# Side-chain preferences at a minibinder interface with phosphopantetheine adenylyltransferase

The starting design was an 80-residue minibinder that laid two helices and their connecting loop against phosphopantetheine adenylyltransferase from *Coxiella burnetii*. All structures and binding effects described here were computed, not measured by experiment.

Target sequence: MKPIAIYPGTFDPLTNGHVDIIERALPLFNKIIVACAPTSRKDPHLKLEERVNLIADVLTDERVEVLPLTGLLVDFAKTHQANFILRGLRAVSDFDYEFQLAHMNYQLSPEIETIFLPAREGYSYVSGTMVREIVTLGGDVSPFVPPLVARHLQKRREK

Starting design: MNLSEEEIEEMIERLLKKLEELNPELAKIVDKIVKLGESGKIELYSDAPLSDDVENMDISELIEQLFRFVFVLKQKREAR

A model of the two together, with the target as the first chain:
């Protein structure tokens, strides 16, 4: 069985912490599907299609595929023949949520395992929420996100 | 479907009760997840169309609907 992982998240926006998790996970899997979920927020929020396209422009490794997340996560994983769900853990992560979600997914599909990678030092406090807040306040997000993401967020703010 | 916040909350309770009837242990886990989503600390996702046909839903459909109704509830609370 070829190891395929789903990496789900809102990625609003994709951060350097997300990229670090993906790059560290790539040696473990034949393929990583970055599954982009919608969010209830609008501005400075990217539409789902825009987020998928922006992430795909950043993550050019042929082993990475970027798709919108549809349906229940374990069903999405089955459809894409993935036996692993990849999650990153940061100092600000809600571990109770992550643990309960992993338990739910295992109860639904025991053949699918959740794997956690801890954020590296320097990324432990980086979140999409923090990046969005900095953008709203007119700050510079370039230390926290890929250059293409920073350019995209800067262009939206200038409008 | 244009539901009030109270109607959405009632639907979440109906869906959880049905899930509990089908699989009590899974319902305990899902209840905790739903409460975290309702608090706004995390974001739950589902693209399922809203449905009130609770009695005919299987476990996967119940979970999708729970996540969907919590998502809609959060949108309504943020719009206020």
């Amino acid at each position: 069985m070829k190891p395929i992982a789903i990496y789900p998240g809102t990625f609003d926006p994709l951060t350097n912490g997300h990229v670090d998790i993906i790059e560290r996970a790539l040696p473990l899997f034949n393929k990583i599907i970055v599954a982009c979920a919608p969010t209830s927020r609008k501005d400075p929020h990217l539409k789902l299609e825009e987020r998928v396209n922006l992430i795909a422009d950043v993550l050019t490794d042929e082993r990475v595929e970027v798709l919108p997340l549809t349906g229940l996560l374990v069903d999405f994983a089955k459809t894409h023949q993935a036996n692993f769900i990849l999650r990153g853990l940061r100092a600000v992560s809600d571990f109770d949520y992550e643990f309960q979600l992993a338990h739910m997914n295992y109860q639904l599909s025991p053949e699918i395992e959740t794997i956690f990678l801890p954020a590296r030092e320097g990324y432990s406090y980086v979140s999409g929420t923090m990046v969005r807040e900095i953008v709203t306040l007119g700050g510079d997000v370039s230390p926290f996100v890929p250059p293409l993401v920073a350019r995209h967020l800067q262009k939206r703010r200038e409008k | 479907m244009n539901l009030s916040e109270e109607e959405i909350e009632e639907m979440i309770e109906r869906l959880l009760k049905k899930l509990e009837e089908l699989n009590p242990e899974l319902a305990k886990i899902v209840d905790k997840i739903v409460k975290l989503g309702e608090s706004g600390k995390i974001e739950l996702y589902s693209d399922a169309p809203l449905s009130d046909d609770v009695e005919n839903m299987d476990i996967s459909e119940l979970i999708e609907q729970l996540f969907r109704f919590v998502f809609v509830l959060k949108q309504k609370r943020e719009a206020r």

On binder helix 2, Leu26, Ile29, Val30 and Ile33 gathered around target Met104, while Leu36 rested on target Tyr97. In the binder loop, Glu43 formed a salt bridge with target Arg41, and Tyr45 and Asp47 hydrogen-bonded to the target backbone. Helix 3 brought Ile63 and Phe67 against target Met104, and Phe71 against target Thr39 and Ser40. Each design was made from, and compared with, the current lead, meaning the best sequence up to that point.

## The face around target Tyr97 and Met104

The substitution p.Leu36Phe, in binder helix 2, produced a large predicted gain. Leucine had touched only target Tyr97, whereas phenylalanine also reached Asp96, although binder Tyr45 lost contact with target Leu69. A broad aromatic ring probably covered this surface better. This design became the current lead.

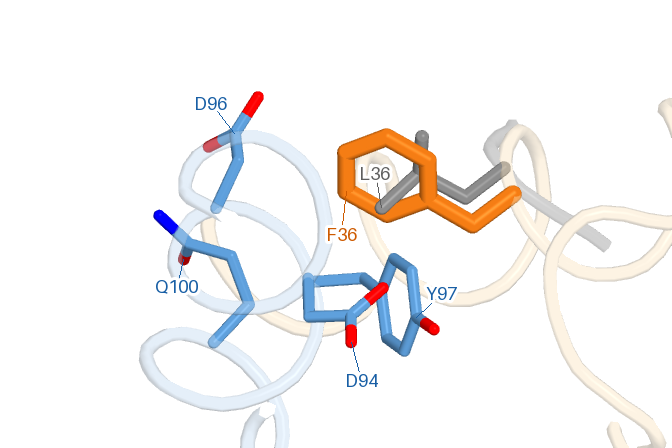
Binder p.Leu36Phe beside target Asp96 and Tyr97, with the old side chain gray, the new one orange and target residues blue. Here and below, any dashes link polar atoms that lie close in one sampled model; the discussion ignores those that don't recur across predictions.

With p.Phe36Met, predicted binding was much weaker. Methionine still met target Asp96 and Tyr97, and the binder loop gained polar contacts, but binder Lys32 left target Gln100. Reaching the same neighbours was apparently insufficient, perhaps because a flexible chain cannot replace a flat, rigid ring.

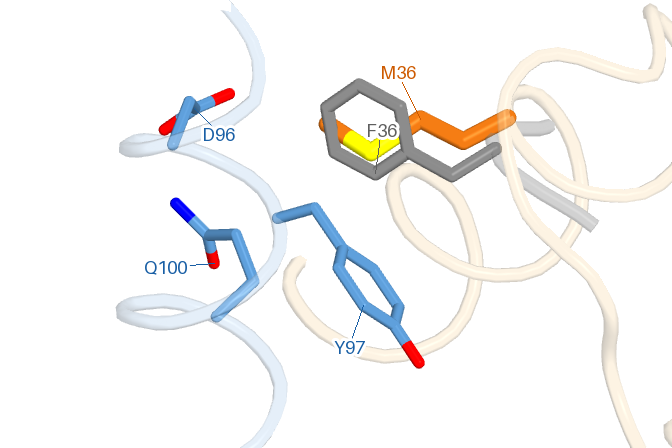
Binder p.Phe36Met beside target Asp96, Tyr97 and Gln100.

In helix 3, p.Phe67Val caused a large predicted loss. Phenylalanine had lain against target Met104, whereas valine merely grazed Leu72. The shorter side chain probably left a hydrophobic space unfilled.

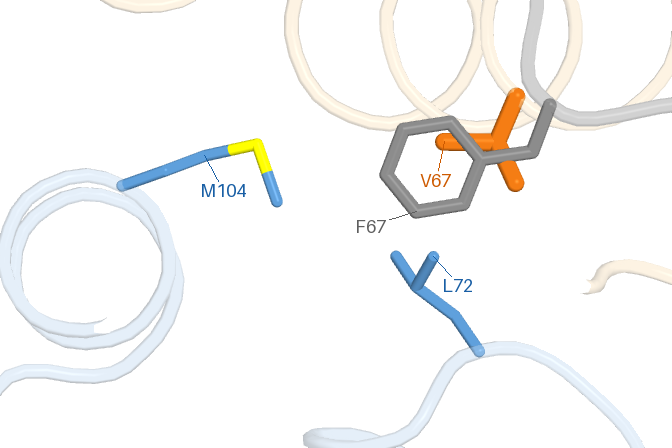
Binder p.Phe67Val with target Leu72 and Met104.

The design carrying p.Leu26His in helix 2 was far inferior by the score. Leucine had contacted target Met104 and Gln107, and the variant could not be placed reliably. A polar ring may be poorly suited to the edge of this hydrophobic patch.

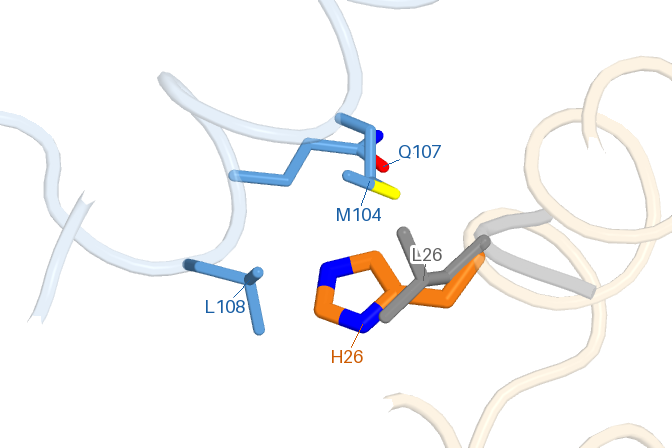
Binder p.Leu26His near target Met104, Gln107 and Leu108.

Predicted binding was weaker with p.Phe67Tyr. Tyrosine settled against target Leu72 instead of Met104, suggesting that its hydroxyl was difficult to accommodate where phenylalanine had sat. Keeping a ring cost less than shortening to valine, but both replacements gave up the Met104 contact.

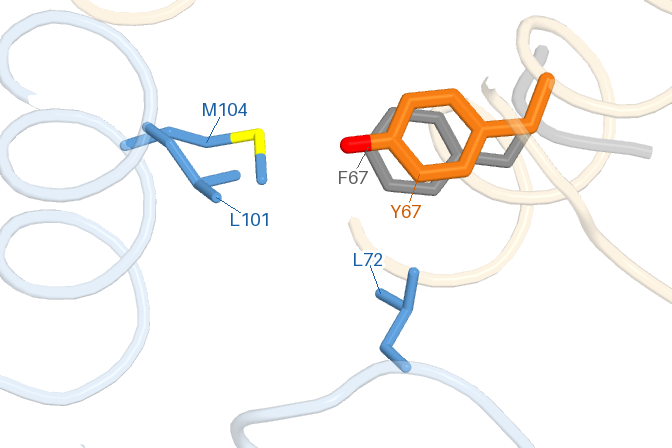
Binder p.Phe67Tyr with target Leu72, Leu101 and Met104.

A large predicted loss followed p.Ile33Tyr in helix 2. Isoleucine had nestled among target Gln100, Leu101 and Met104, and no dependable arrangement emerged for the variant. Tyrosine was plausibly too bulky for this central site.

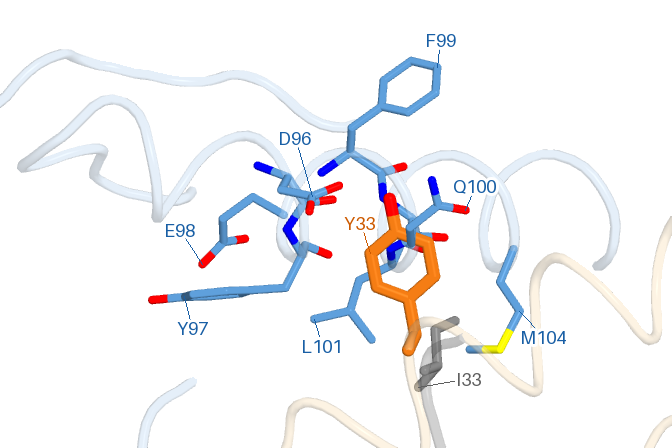
Binder p.Ile33Tyr laid onto the earlier design's pose, near target Tyr97, Gln100, Leu101 and Met104.

## The helical contacts near target Leu72 and Leu108

In helix 3, p.Ser60Arg made predicted binding stronger. Serine had only brushed target Leu72, while arginine formed a salt bridge with Asp75 and leaned on Leu108. Its long aliphatic stem and charged tip seemed to suit this mixed surface. Although binder Glu43 lost its packing against target Thr39, the design became the current lead, carrying Phe36 and Arg60.

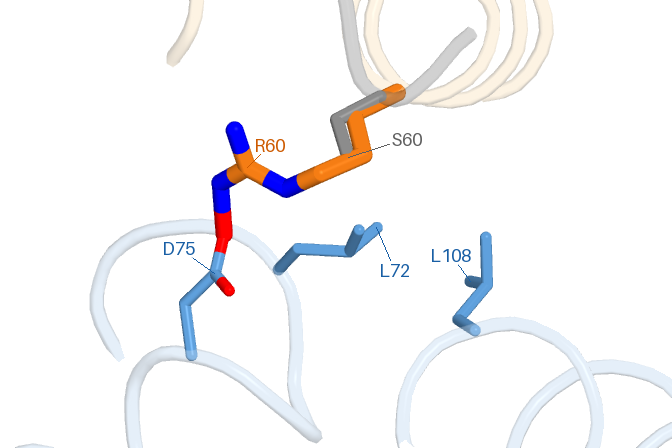
Binder p.Ser60Arg with target Leu72, Asp75 and Leu108.

The helix 2 substitution p.Val30Lys left predicted binding much weaker. Valine had helped enclose target Met104, and the lysine variant had no trustworthy placement. The cost of burying a charge in that hydrophobic cluster was a likely cause.

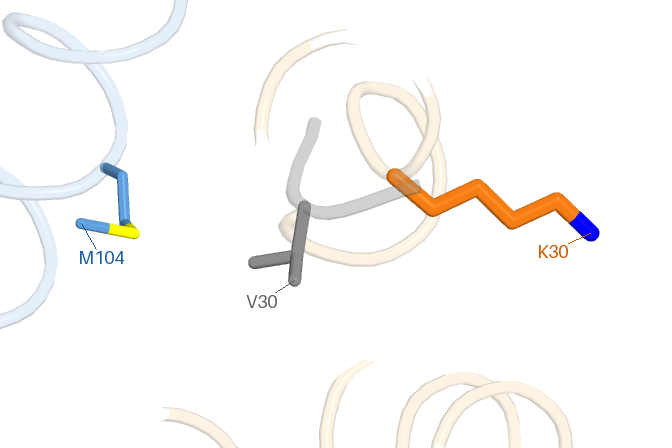
Binder p.Val30Lys laid onto the earlier design's pose, beside target Met104.

## The target Ser40 loop and the interface margins

Combining p.Leu44Ile in the loop with p.Phe71Met and p.Lys74Asn in helix 3 left predicted binding essentially unchanged. Neither residue at position 44 engaged the target steadily, and both at 74 only skimmed target Ser40. Met71 kept target Pro38 and Ser40 but lost Thr39. Binder Gln75 gained a hydrogen bond to Ser40 as Glu43 lost one, possibly an even exchange. The combination was not adopted.

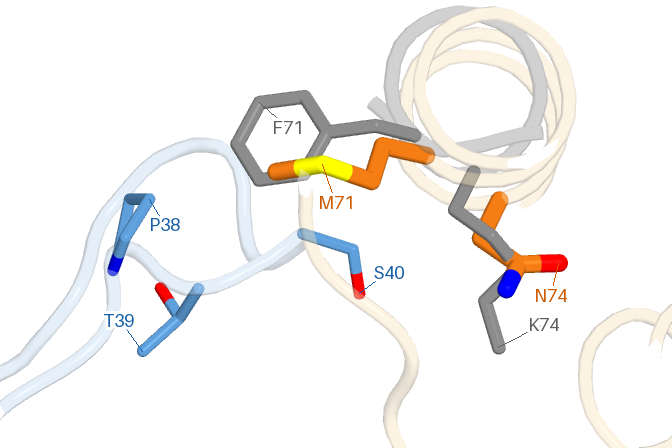
Binder p.Phe71Met and p.Lys74Asn beside target Pro38, Thr39 and Ser40.

By the score, p.Phe36Trp was comparable to the current lead. Tryptophan kept target Asp96 and Tyr97 and added Gln100, while binder Ile42 lost target Leu101. This fitted a preference for an aromatic ring, with no evident reward for extra size, and Phe36 stayed.

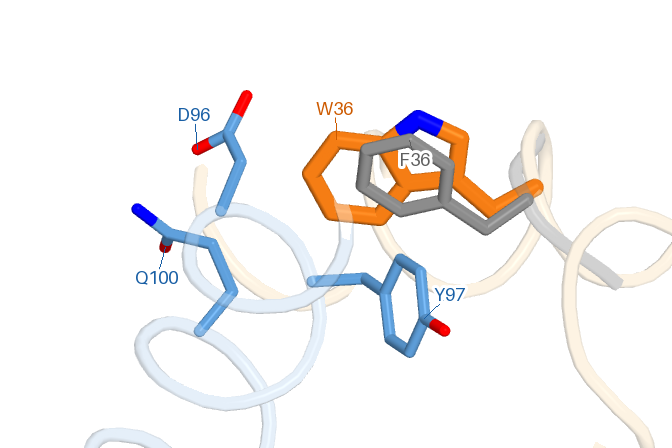
Binder p.Phe36Trp with target Asp96, Tyr97 and Gln100.

The substitution p.Phe71Lys brought a predicted loss. Phenylalanine had spanned target Pro38, Thr39 and Ser40, but lysine reached only Ser40. Binder Glu43 and Gln75 also lost packing against target Thr10 and Ser40, respectively. A positive charge may have been unwelcome beside the target loop bearing Arg41.

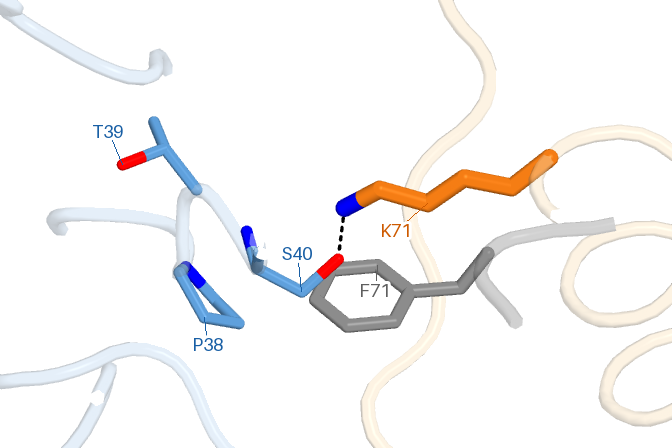
Binder p.Phe71Lys beside target Pro38, Thr39 and Ser40.

Reversing a helix 3 charge with p.Glu64Arg made little difference to predicted binding. Both side chains lay on target Leu72, and arginine removed a close approach of like charges with target Asp75, while some binder loop contacts shifted. That repulsion was apparently minor, and Glu64 was retained.

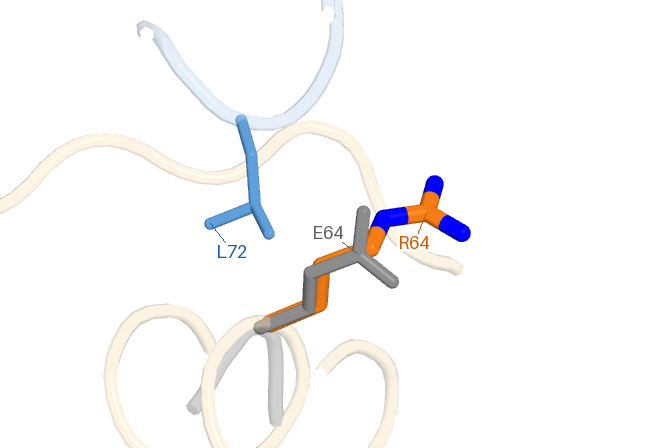
Binder p.Glu64Arg beside target Leu72.

The design joining p.Ile42Val in the loop with p.Phe71Met and p.Lys74Asn was superior by the score. Val42 kept target Tyr97 but released Leu101, Met71 touched only Ser40, and Asn74 had no stable partner. Elsewhere, binder Leu44 gained target Tyr97, Asp47 gained Thr70, and Gln75 bonded to the Ser40 backbone, while Glu43 lost Thr10. The smaller valine may have let the loop settle differently, although no substitution here was tested alone. All three passed into the current lead.

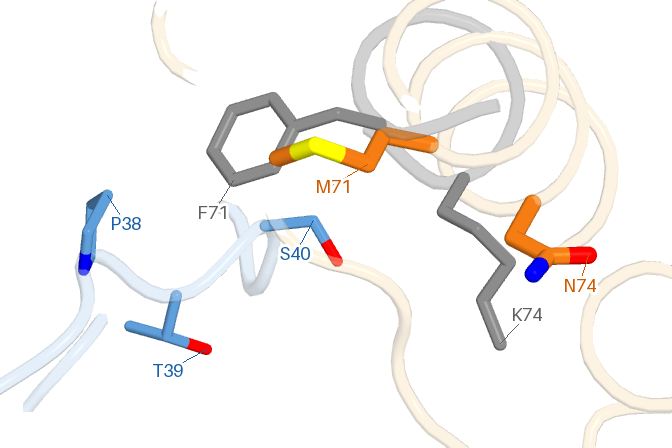
Binder p.Phe71Met and p.Lys74Asn with target Pro38, Thr39 and Ser40.

For p.Arg60Gln, the predicted loss was large. In the current lead, arginine lay against target Leu72 and Leu108, paired with Asp75 despite nearby Lys78, and hydrogen-bonded to Ser109 and the Leu108 backbone. The variant's position was uncertain. Shorter, neutral glutamine probably could not sustain this network, though that was an incomplete explanation, since earlier designs had docked with serine here.

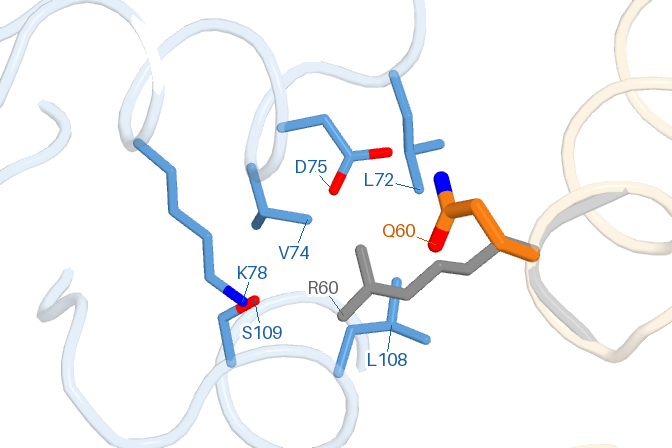
Binder p.Arg60Gln laid onto the earlier design's pose, near target Leu72, Asp75, Lys78, Leu108 and Ser109.

Near the end of helix 3, p.Gln75Gly was roughly neutral for predicted binding. Glutamine had rested on target Ser40 and hydrogen-bonded to its backbone, whereas glycine scarcely reached it. These peripheral contacts seemed to contribute little, and the current lead was kept.

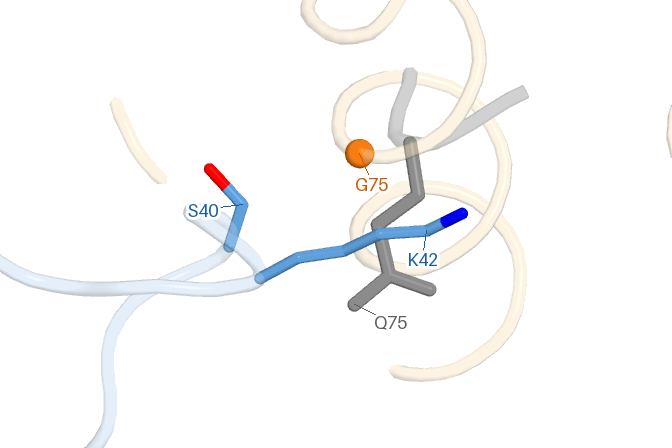
Binder p.Gln75Gly near target Ser40 and Lys42.

Predicted binding stayed about level with p.Gln75His. Histidine exchanged the target Ser40 contacts for a glancing one with Arg41, and binder Glu43 lost its hydrogen bond to Ser40. The position again appeared tolerant, and Gln75 remained.

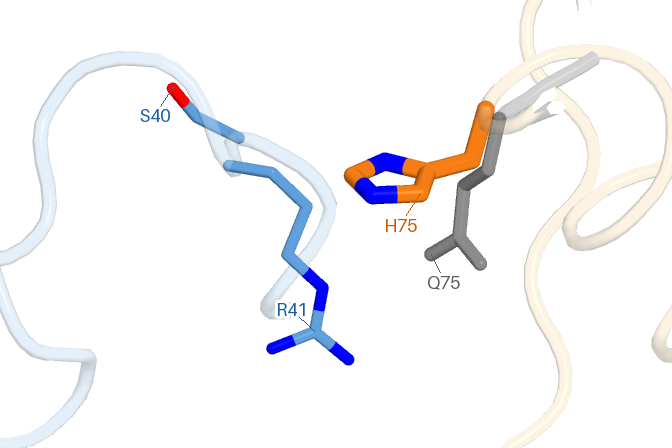
Binder p.Gln75His near target Ser40 and Arg41.

## The interface as a whole

The best design carried p.Leu36Phe, p.Ile42Val, p.Ser60Arg, p.Phe71Met and p.Lys74Asn. Its interface was modelled with confidence, and its predicted binding was much stronger than that of the starting design.

Final design: MNLSEEEIEEMIERLLKKLEELNPELAKIVDKIVKFGESGKVELYSDAPLSDDVENMDIRELIEQLFRFVMVLNQKREAR

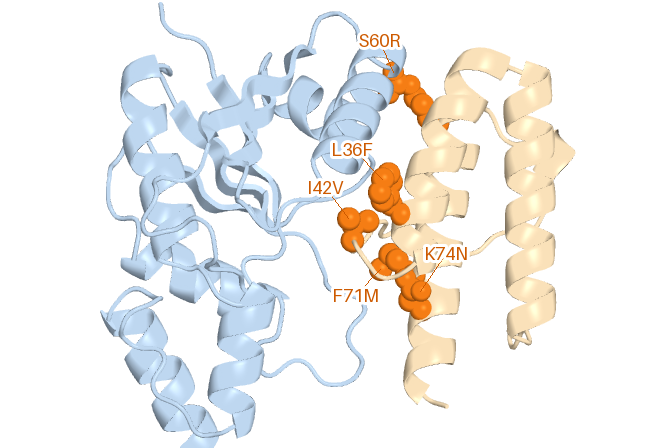
The final complex, with the target pale blue, the binder pale orange and side chains that differ from the start as orange spheres.

The predictions favored a closely fitted hydrophobic cluster around target Met104, including binder Leu26, Val30, Ile33 and Phe67. Flanking it, they favored an aromatic residue at binder position 36, against target Asp96 and Tyr97, and arginine at 60, reaching target Asp75 and Leu108. Binder Val42, Met71 and Asn74 were favored as a set, while positions 64 and 75 tolerated the replacements tried. The changes to avoid, by these predictions, were polar, charged or ill-sized side chains around target Met104, loss of the ring at binder position 36, a shorter neutral residue at 60, and lysine at 71.